# Pairing with a strand and covering helices on a CBS domain protein

An exposed protein strand poses a mixed chemical problem. Its backbone needs hydrogen-bond partners, while its side chains, some charged and some greasy, need quite different neighbors. The target here, a CBS domain containing protein from Halobacteria, offered such a strand beside a patch of helices. All structures were computed, and every verdict on binding came from a prediction of the interface, not a measurement.

Target sequence: MMIRTTVESVDLRSPPPITPETPVTEAAHSLRRPPVSALPVLEDGSVVGIVTESDIVALVAETDERPATRTIMSAPVTTISPTATITDAAETMRTHGVKHLPVVSDGVYRGLLSARTLAPYLSRHRLEIEWQDEPMRVEATEGRGLTAGN

Starting minibinder, 92 residues: SSSRTLRMRDGDVVEFDEDGIRVRVRARGDDATVTLESERYVATIDLDLRRNRVTIYYGLEDDNLMVAVERRPKDGDDSDFEFVPVVPADDR

The predicted pose of the binder on its target:
Amino acid sequence: MMIRTTVESVDLRSPPPITPETPVTEAAHSLRRPPVSALPVLEDGSVVGIVTESDIVALVAETDERPATRTIMSAPVTTISPTATITDAAETMRTHGVKHLPVVSDGVYRGLLSARTLAPYLSRHRLEIEWQDEPMRVEATEGRGLTAGN
Amino acid sequence: SSSRTLRMRDGDVVEFDEDGIRVRVRARGDDATVTLESERYVATIDLDLRRNRVTIYYGLEDDNLMVAVERRPKDGDDSDFEFVPVVPADDR
């Protein structure tokens, strides 16, 4: 991964934005469609918030009301410049505890950057780990190794 | 040469080196601890392997250790991605 790779060089996903007046039921409907995990909230072209599945769950846990998005959205929102490096974007996600950053240039929304999108650009190795339950073994007593990649 | 799969059981310890990153996975019960150490930095990840399938993405970018973890619940559809904090290697 080259250190000069910038946010604008990444193929961003851009879920359709919503507004602060969008009913949470409409936002929830949009969030049901994979791979959408967050929706940017725009007002007059500016990002004013983000709504996630967790925000919807928190609302339902507290009330039967179905208000406008502005009531539940995360605000203020942390954004990132398209000219920032992808390393800076990852650090921003880490330090602010967020998994999505709206990309904004001169107040104009450009798209939504996610940790899922960034990870392949910043790391070339994958390690998958699975738990392996070991059922009762009748044949293991004969010295057959349990060795095959387990 | 960038993908490995480990099937872990209680008490297993696996250690390997990839591009100057020493990776160690230790299982205790159905939990595991993963340590990734480069020359300058180290990351540590605690995993619940009973509940999750796990993928760790890692590498070096100009001596910066970059680590992300994906946890996929075994009984669900959603996965969780996060970048893992690193500390200087002399702080471990």
């Amino acid at each position: 991964m080259m250190i000069r790779t910038t946010v604008e060089s990444v193929d961003l996903r851009s879920p359709p934005p919503i507004t602060p007046e969008t009913p949470v039921t409409e936002a929830a409907h949009s969030l049901r469609r994979p791979p959408v995990s967050a929706l940017p909230v725009l007002e007059d072209g500016s990002v004013v918030g983000i709504v996630t599945e967790s925000d919807i769950v928190a609302l339902v846990a507290e009330t039967d009301e179905r208000p406008a998005t502005r009531t539940i959205m995360s605000a203020p929102v942390t954004t990132i410049s398209p000219t920032a490096t992808i390393t800076d974007a990852a650090e921003t996600m880490r330090t602010h505890g967020v998994k999505h950053l709206p990309v904004v240039s001169d107040g104009v929304y450009r798209g939504l950057l996610s940790a899922r999108t960034l990870a392949p650009y910043l790391s070339r190795h994958r390690l998958e780990i699975e738990w392996q339950d070991e059922p009762m073994r009748v044949e293991a007593t004969e010295g057959r190794g349990l060795t095959a990649g387990n | 040469s960038s993908s490995r799969t480990l099937r872990m059981r209680d008490g297993d310890v696996v250690e390997f080196d990839e591009d100057g990153i020493r990776v160690r996975v230790r299982a205790r019960g159905d939990d595991a601890t993963v340590t990734l150490e480069s020359e300058r930095y180290v990351a540590t990840i605690d995993l619940d392997l009973r509940r999750n399938r796990v993928t760790i993405y890692y590498g070096l970018e100009d001596d910066n250790l970059m680590v992300a973890v994906e946890r996929r619940p075994k009984d669900g559809d959603d996965s969780d991605f996060e970048f893992v904090p690193v500390v200087p290697a002399d702080d471990r």

Two binder strands flanked the target's strand, His125 to Glu130, while a loop near the binder's C-terminus lay across the helices. A script made each candidate by mutating the parent sequence, meaning the best design up to that point.

## Around the ends of the target strand

The first candidate had asparagine in place of Asp19 and threonine in place of Tyr58. Both original residues lay against the target's His125 and hydrogen-bonded to it. Predicted binding was weaker. Asn19 kept its contacts, whereas Thr58 kept only its backbone hydrogen bonds. Losing the ring against the histidine may have mattered, though neither mutation was tested alone.

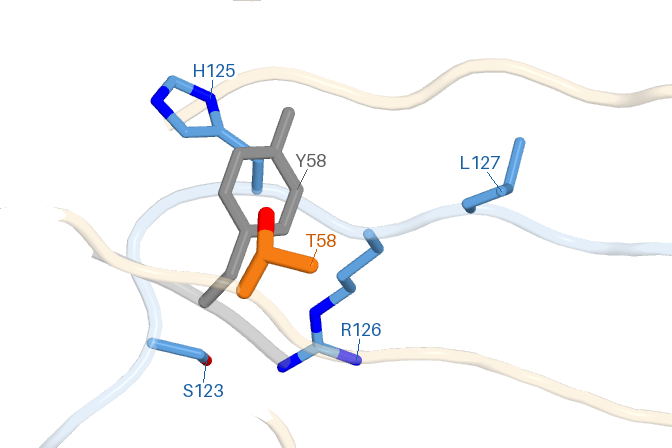
Threonine (orange) in place of Tyr58 (gray), with the target's Ser123, His125, Arg126 and Leu127 in blue. These views use one predicted model apiece and draw its polar contacts as dashes; a bond that most other predictions lack is treated as absent in the text.

Next came arginine in place of Met8, a loop residue whose backbone bonded to the target's Glu130 and Gln132. Computed binding went up, and this became the parent sequence. Arg8 traded those bonds for contact with the target's Trp131 and a salt bridge to Asp133, while the binder's Ala27 and Gly29 also engaged Trp131. A long, positively charged side chain plausibly suited an aromatic ring with an acid nearby.

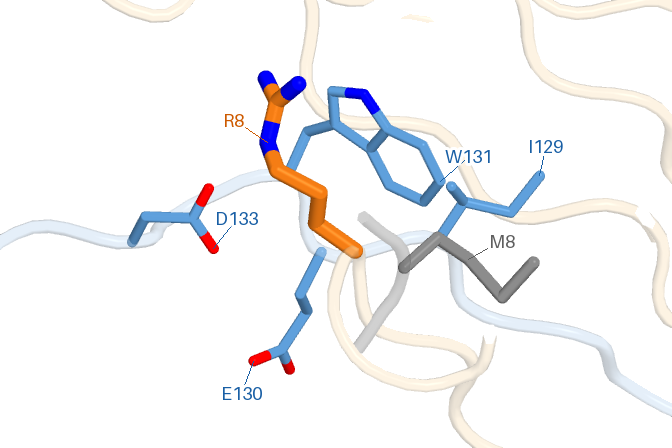
Arginine in place of Met8, near the target's Trp131 and Asp133.

Glutamate in place of Ser1 was paired with lysine in place of Glu61, at positions touching the target's Arg124 and Leu122, respectively. The candidate was a poorer predicted binder. Both contacts survived and a salt bridge formed elsewhere, so the contacts did not explain the decline.

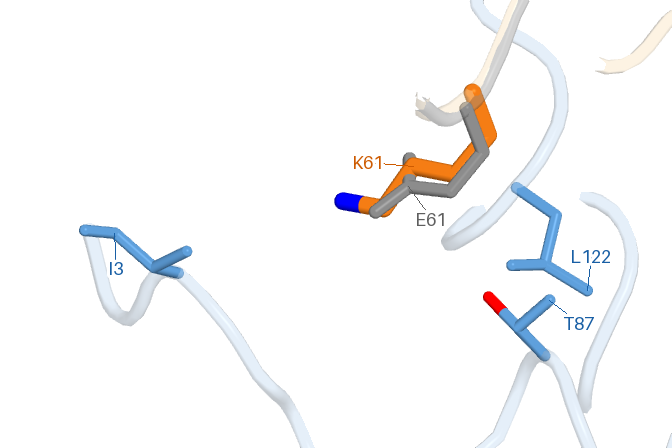
Lysine in place of Glu61, with the target's Ile3, Thr87 and Leu122.

Another candidate put methionine back in place of Arg8, the partner of the target's Trp131 and Asp133, and tyrosine in place of Phe16, which rested on the target's Leu127. Predicted affinity decreased sharply. The arginine's contacts vanished, and Tyr16 only grazed Leu127. The reversion probably explained part of the loss, and a hydroxyl in nonpolar surroundings may have added to it.

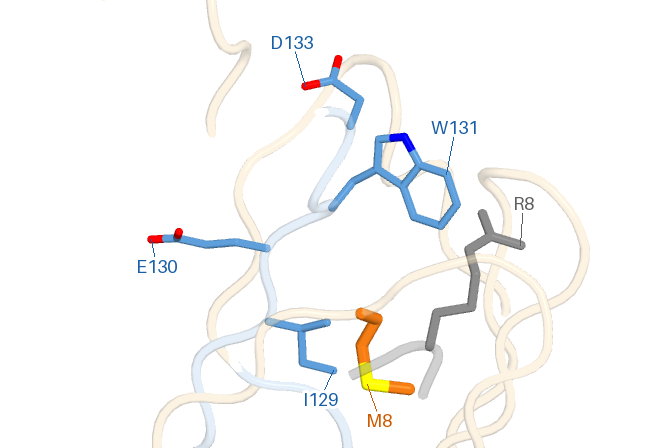
Methionine in place of Arg8, near the target's Trp131 and Asp133.

Tryptophan in place of Arg8 then changed only the residue facing the target's Trp131 and Asp133. Computed binding went down. Trp8 reached the target's Ile129, Trp131 and Met136, but the salt bridge was gone, and the binder's Ala27 and Gly29 let go of Trp131. Like methionine, tryptophan apparently could not support the arrangement that arginine did.

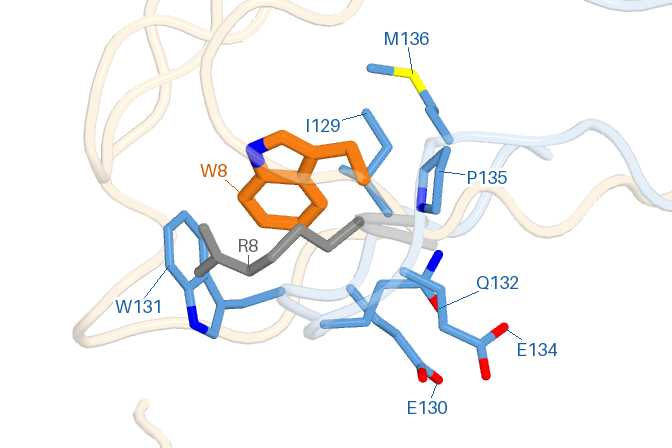
Tryptophan in place of Arg8, with the parent overlaid on the new pose near the target's Ile129, Trp131 and Met136.

## Binder loops and the paired strands

One candidate combined glutamine in place of Asp62, which had no steady partner, with serine in place of Asp80, which formed a salt bridge with the target's Lys99. It was expected to be a much weaker binder. Gln62 merely brushed the target's Ile3, the binder's Ser80 and Glu82 both missed Lys99, and its Arg8 lost its salt bridge. Disengaging from Lys99 may have contributed, but the two mutations could not be separated.

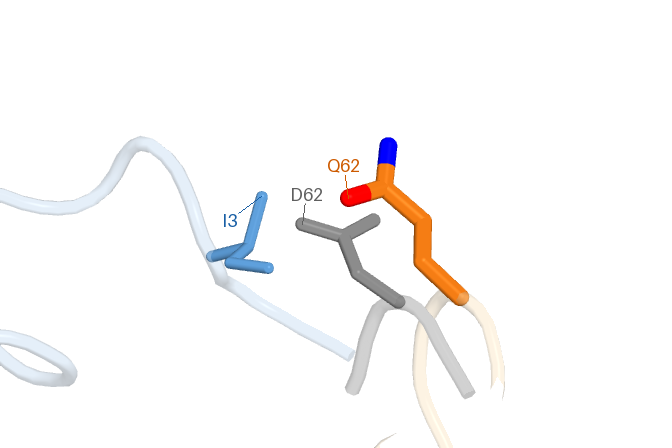
Glutamine in place of Asp62, with the parent overlaid on the new pose near the target's Ile3.

Glutamine in place of Tyr57 altered a strand residue that leaned on the target's Ala119 and Arg126. Predicted affinity decreased. Gln57 made only glancing contacts with the target's Ala119, Pro120, Ser123 and His125, suggesting that a flexible, polar side chain filled this junction of helix and strand poorly.

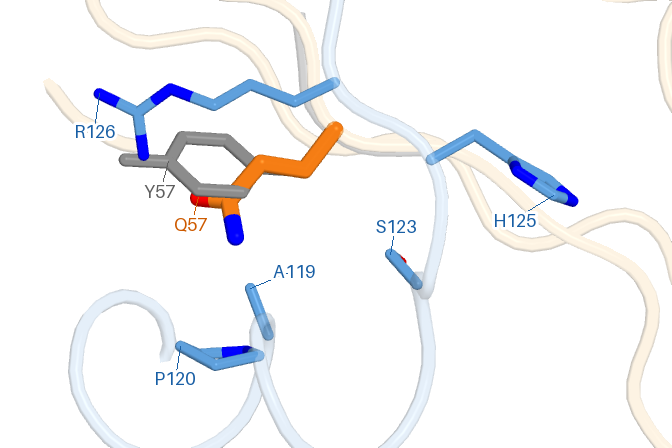
Glutamine in place of Tyr57, beside the target's Ala119, Pro120 and Arg126.

Tryptophan in place of Tyr57, at that same junction, came with asparagine in place of Leu6, whose backbone paired with the target's Glu128 and Glu130. Predicted binding was far weaker. Trp57 kept the tyrosine's partners, but the binder shifted, and its Asn6 and Arg4 lost backbone bonds to the target strand. Asparagine, a poor strand former, was the likelier cause, although it was not tested alone.

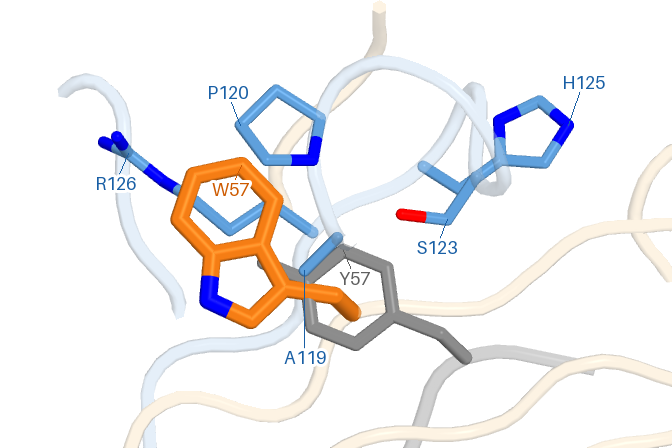
Tryptophan in place of Tyr57, beside the target's Ala119, Pro120 and Arg126.

The strand-pairing position changed again with phenylalanine in place of Leu6, alongside glutamine in place of Glu82, which touched the target's Lys99. Computed binding was essentially unchanged, and the parent sequence stayed. Phe6 preserved the backbone pairing and reached the target's Trp131 and Leu146, while Gln82 still met Lys99. Another strand-friendly hydrophobic residue seemed acceptable at position 6.

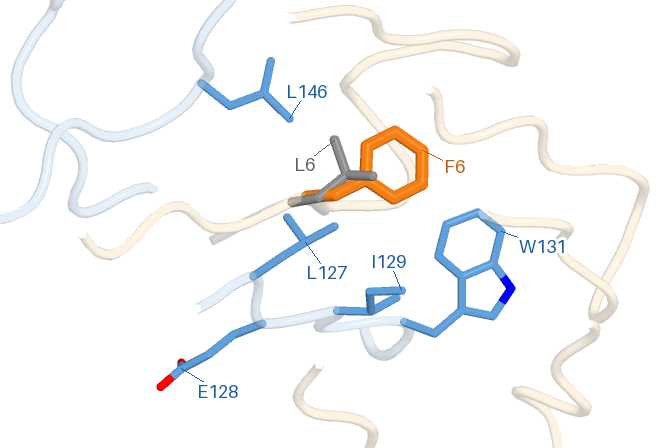
Phenylalanine in place of Leu6, with the parent overlaid on the new pose near the target's Glu128, Trp131 and Leu146.

## The helical face

The next mutations were arginine in place of Phe83 and leucine in place of Val86. Phe83 nestled among the target's Ala90, Met93, Arg94, Ala115, Leu118, Ala119 and Leu122, while Val86 only skimmed Arg94. Computed binding went down steeply. The binder could no longer be placed reliably, leaving no new contacts to interpret. A charge entering a largely nonpolar pocket was a plausible cause.

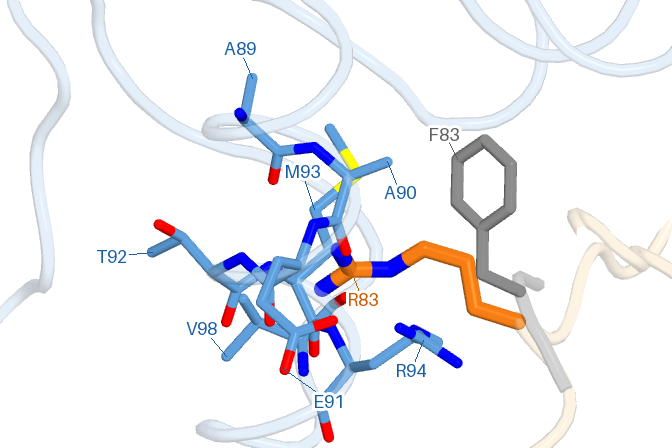
Arginine in place of Phe83, with the candidate overlaid on the parent's pose near the target's Ala90, Met93 and Arg94.

Proline in place of Arg7 accompanied leucine in place of Phe81. Arg7 had formed a salt bridge with the target's Glu130, and Phe81 had covered its Ala115, Arg116 and Ala119. The result was a poorer predicted binder. Leu81 kept the same partners, but Pro7 had none, and the binder's first strand lost contacts. Proline, which lacks both a charge and a backbone NH, may have unsettled that segment.

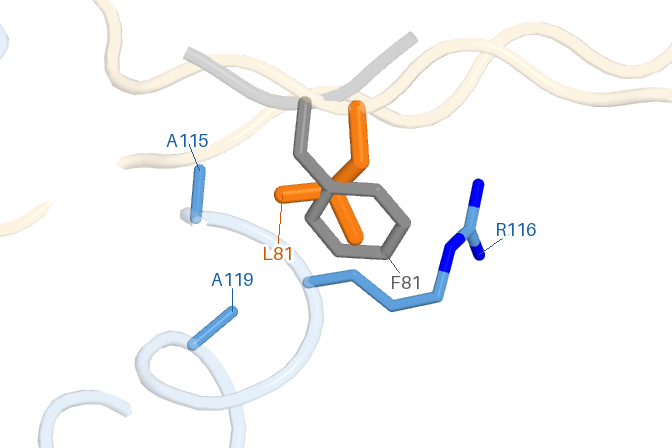
Leucine in place of Phe81, beside the target's Ala115, Arg116 and Ala119.

A further candidate carried tryptophan in place of Met66, which touched the target's Leu122 and bonded through its backbone to Ser123, and histidine in place of Asp78, which sat near the target's similarly charged Glu53. Predicted affinity increased, and both mutations were carried forward. Trp66 kept the old contacts and spread onto the target's Ala90, Glu91 and Arg94. His78 hydrogen-bonded to the target's Glu53 and the backbone of its Leu31, and touched its Pro34. Broader packing, relief of charge repulsion or both could have been responsible.

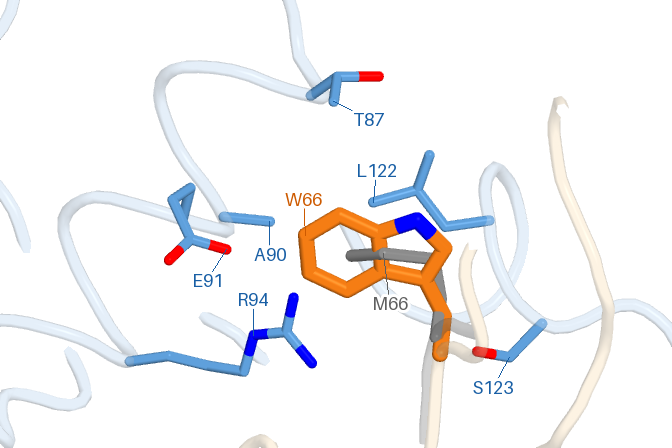
Tryptophan in place of Met66, with the target's Ala90, Glu91, Arg94 and Leu122.

## Across strand and helices

Threonine in place of Ser3 was tried with leucine in place of Tyr57. In the parent sequence, Ser3 scarcely reached the target's Arg126, and Tyr57 now rested on that arginine alone. Predicted binding was stronger, making this the new parent sequence. Thr3 settled against Arg126, and Leu57 contacted the target's Ala119, Pro120 and Arg126. Threonine's preference for strands and leucine's nonpolar fit may each have helped. The binder's Asp80 lost its salt bridge to the target's Lys99, so that pairing appeared dispensable.

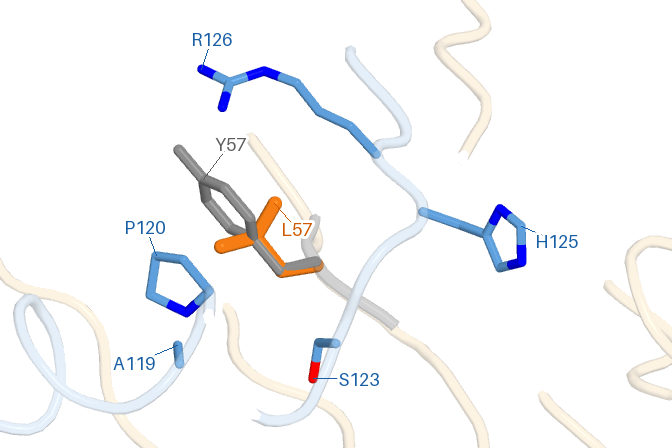
Leucine in place of Tyr57, beside the target's Ala119, Pro120 and Arg126.

Then came tyrosine in place of Ser2 and lysine in place of Ser79. Ser2 hydrogen-bonded to the target's His125 and Arg126, and Ser79 to its Arg116. This candidate was expected to be a weaker binder. Tyr2 kept only the backbone pairing with Arg126, and Lys79 bonded to Arg116 through its backbone. The cost may have come from releasing His125 or from setting a positive charge near an arginine.

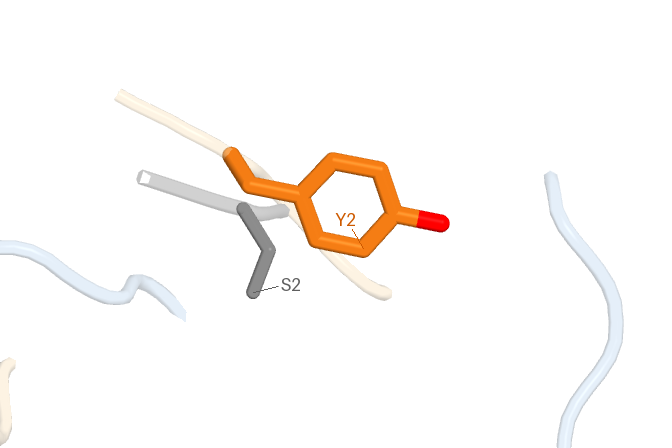
Tyrosine in place of Ser2, with the parent overlaid on the new pose and no target residue near enough to draw.

Glutamine in place of Phe83 changed only the occupant of the pocket between the target's helices. Predicted affinity decreased greatly. Gln83 made a hydrogen bond to the backbone of the target's Ala90 but reproduced none of the ring's packing. Together with the arginine candidate, this suggested that the pocket needed hydrophobic bulk.

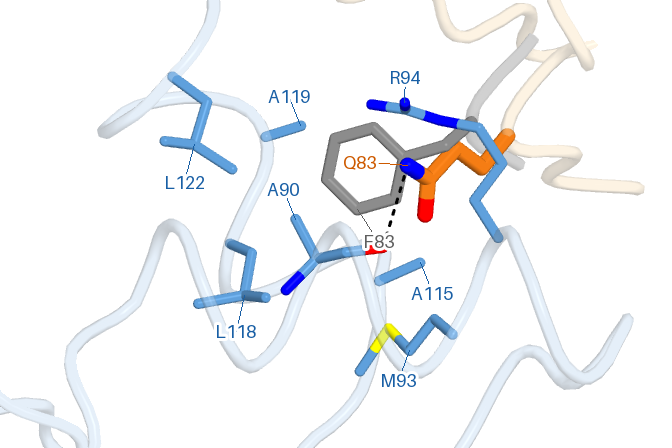
Glutamine in place of Phe83, among the target's Ala90, Met93, Leu118 and Leu122.

Threonine in place of Asp30, an acid near the target's Asp133, was combined with tyrosine in place of Arg53, which lightly touched the target's Ile129. Predicted binding stayed about the same, and neither mutation was kept. Thr30 removed the like-charge pairing but found no partner, and Tyr53 remained at the fringe of Ile129. Both positions were probably too peripheral to matter much.

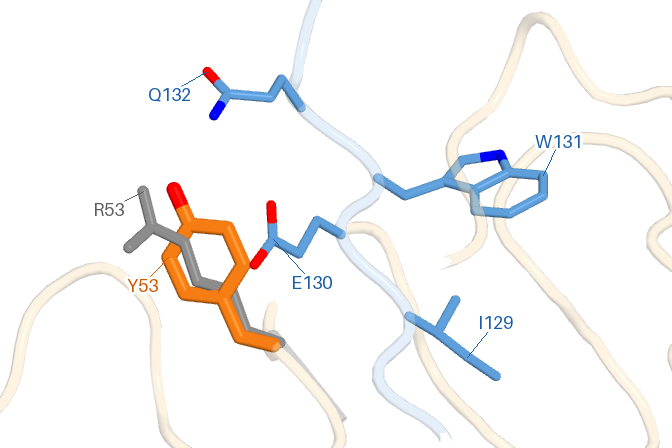
Tyrosine in place of Arg53, near the target's Ile129, Glu130, Trp131 and Gln132.

## The whole interface

The best design carried Thr3, Arg8, Leu57, Trp66 and His78. It was a far better predicted binder than the starting design, with a confidently modelled interface.

Final sequence: SSTRTLRRRDGDVVEFDEDGIRVRVRARGDDATVTLESERYVATIDLDLRRNRVTILYGLEDDNLWVAVERRPKDGDHSDFEFVPVVPADDR

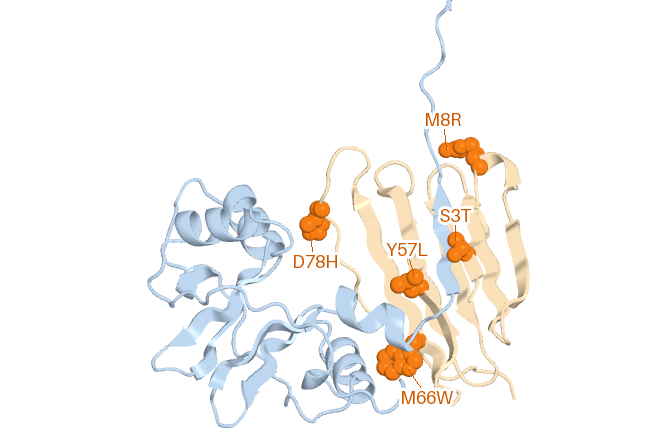
The final complex, with the target pale blue, the binder pale orange and the side chains that differ from the start as orange spheres.

Along the target strand, the predictions favored backbone pairing on both sides, through binder residues 2, 4 and 6 and residues 54, 56 and 58. Leucine or phenylalanine served at position 6, and the best design kept Phe16 on the target's Leu127 and Tyr58 on its His125. Arginine outperformed methionine and tryptophan at position 8, beside the target's Trp131, although its salt bridge was absent from the final model.

On the helices, the clearest preference was for the binder's Phe83 in the nonpolar pocket. The predictions also favored a broad aromatic at 66 together with histidine at 78, near the target's Glu53, and a nonpolar leucine at 57 together with threonine at 3, each gain seen only as a pair. They argued against polar or charged residues at 83, glutamine at 57 and, less certainly, strand-disrupting residues at 6 and 7.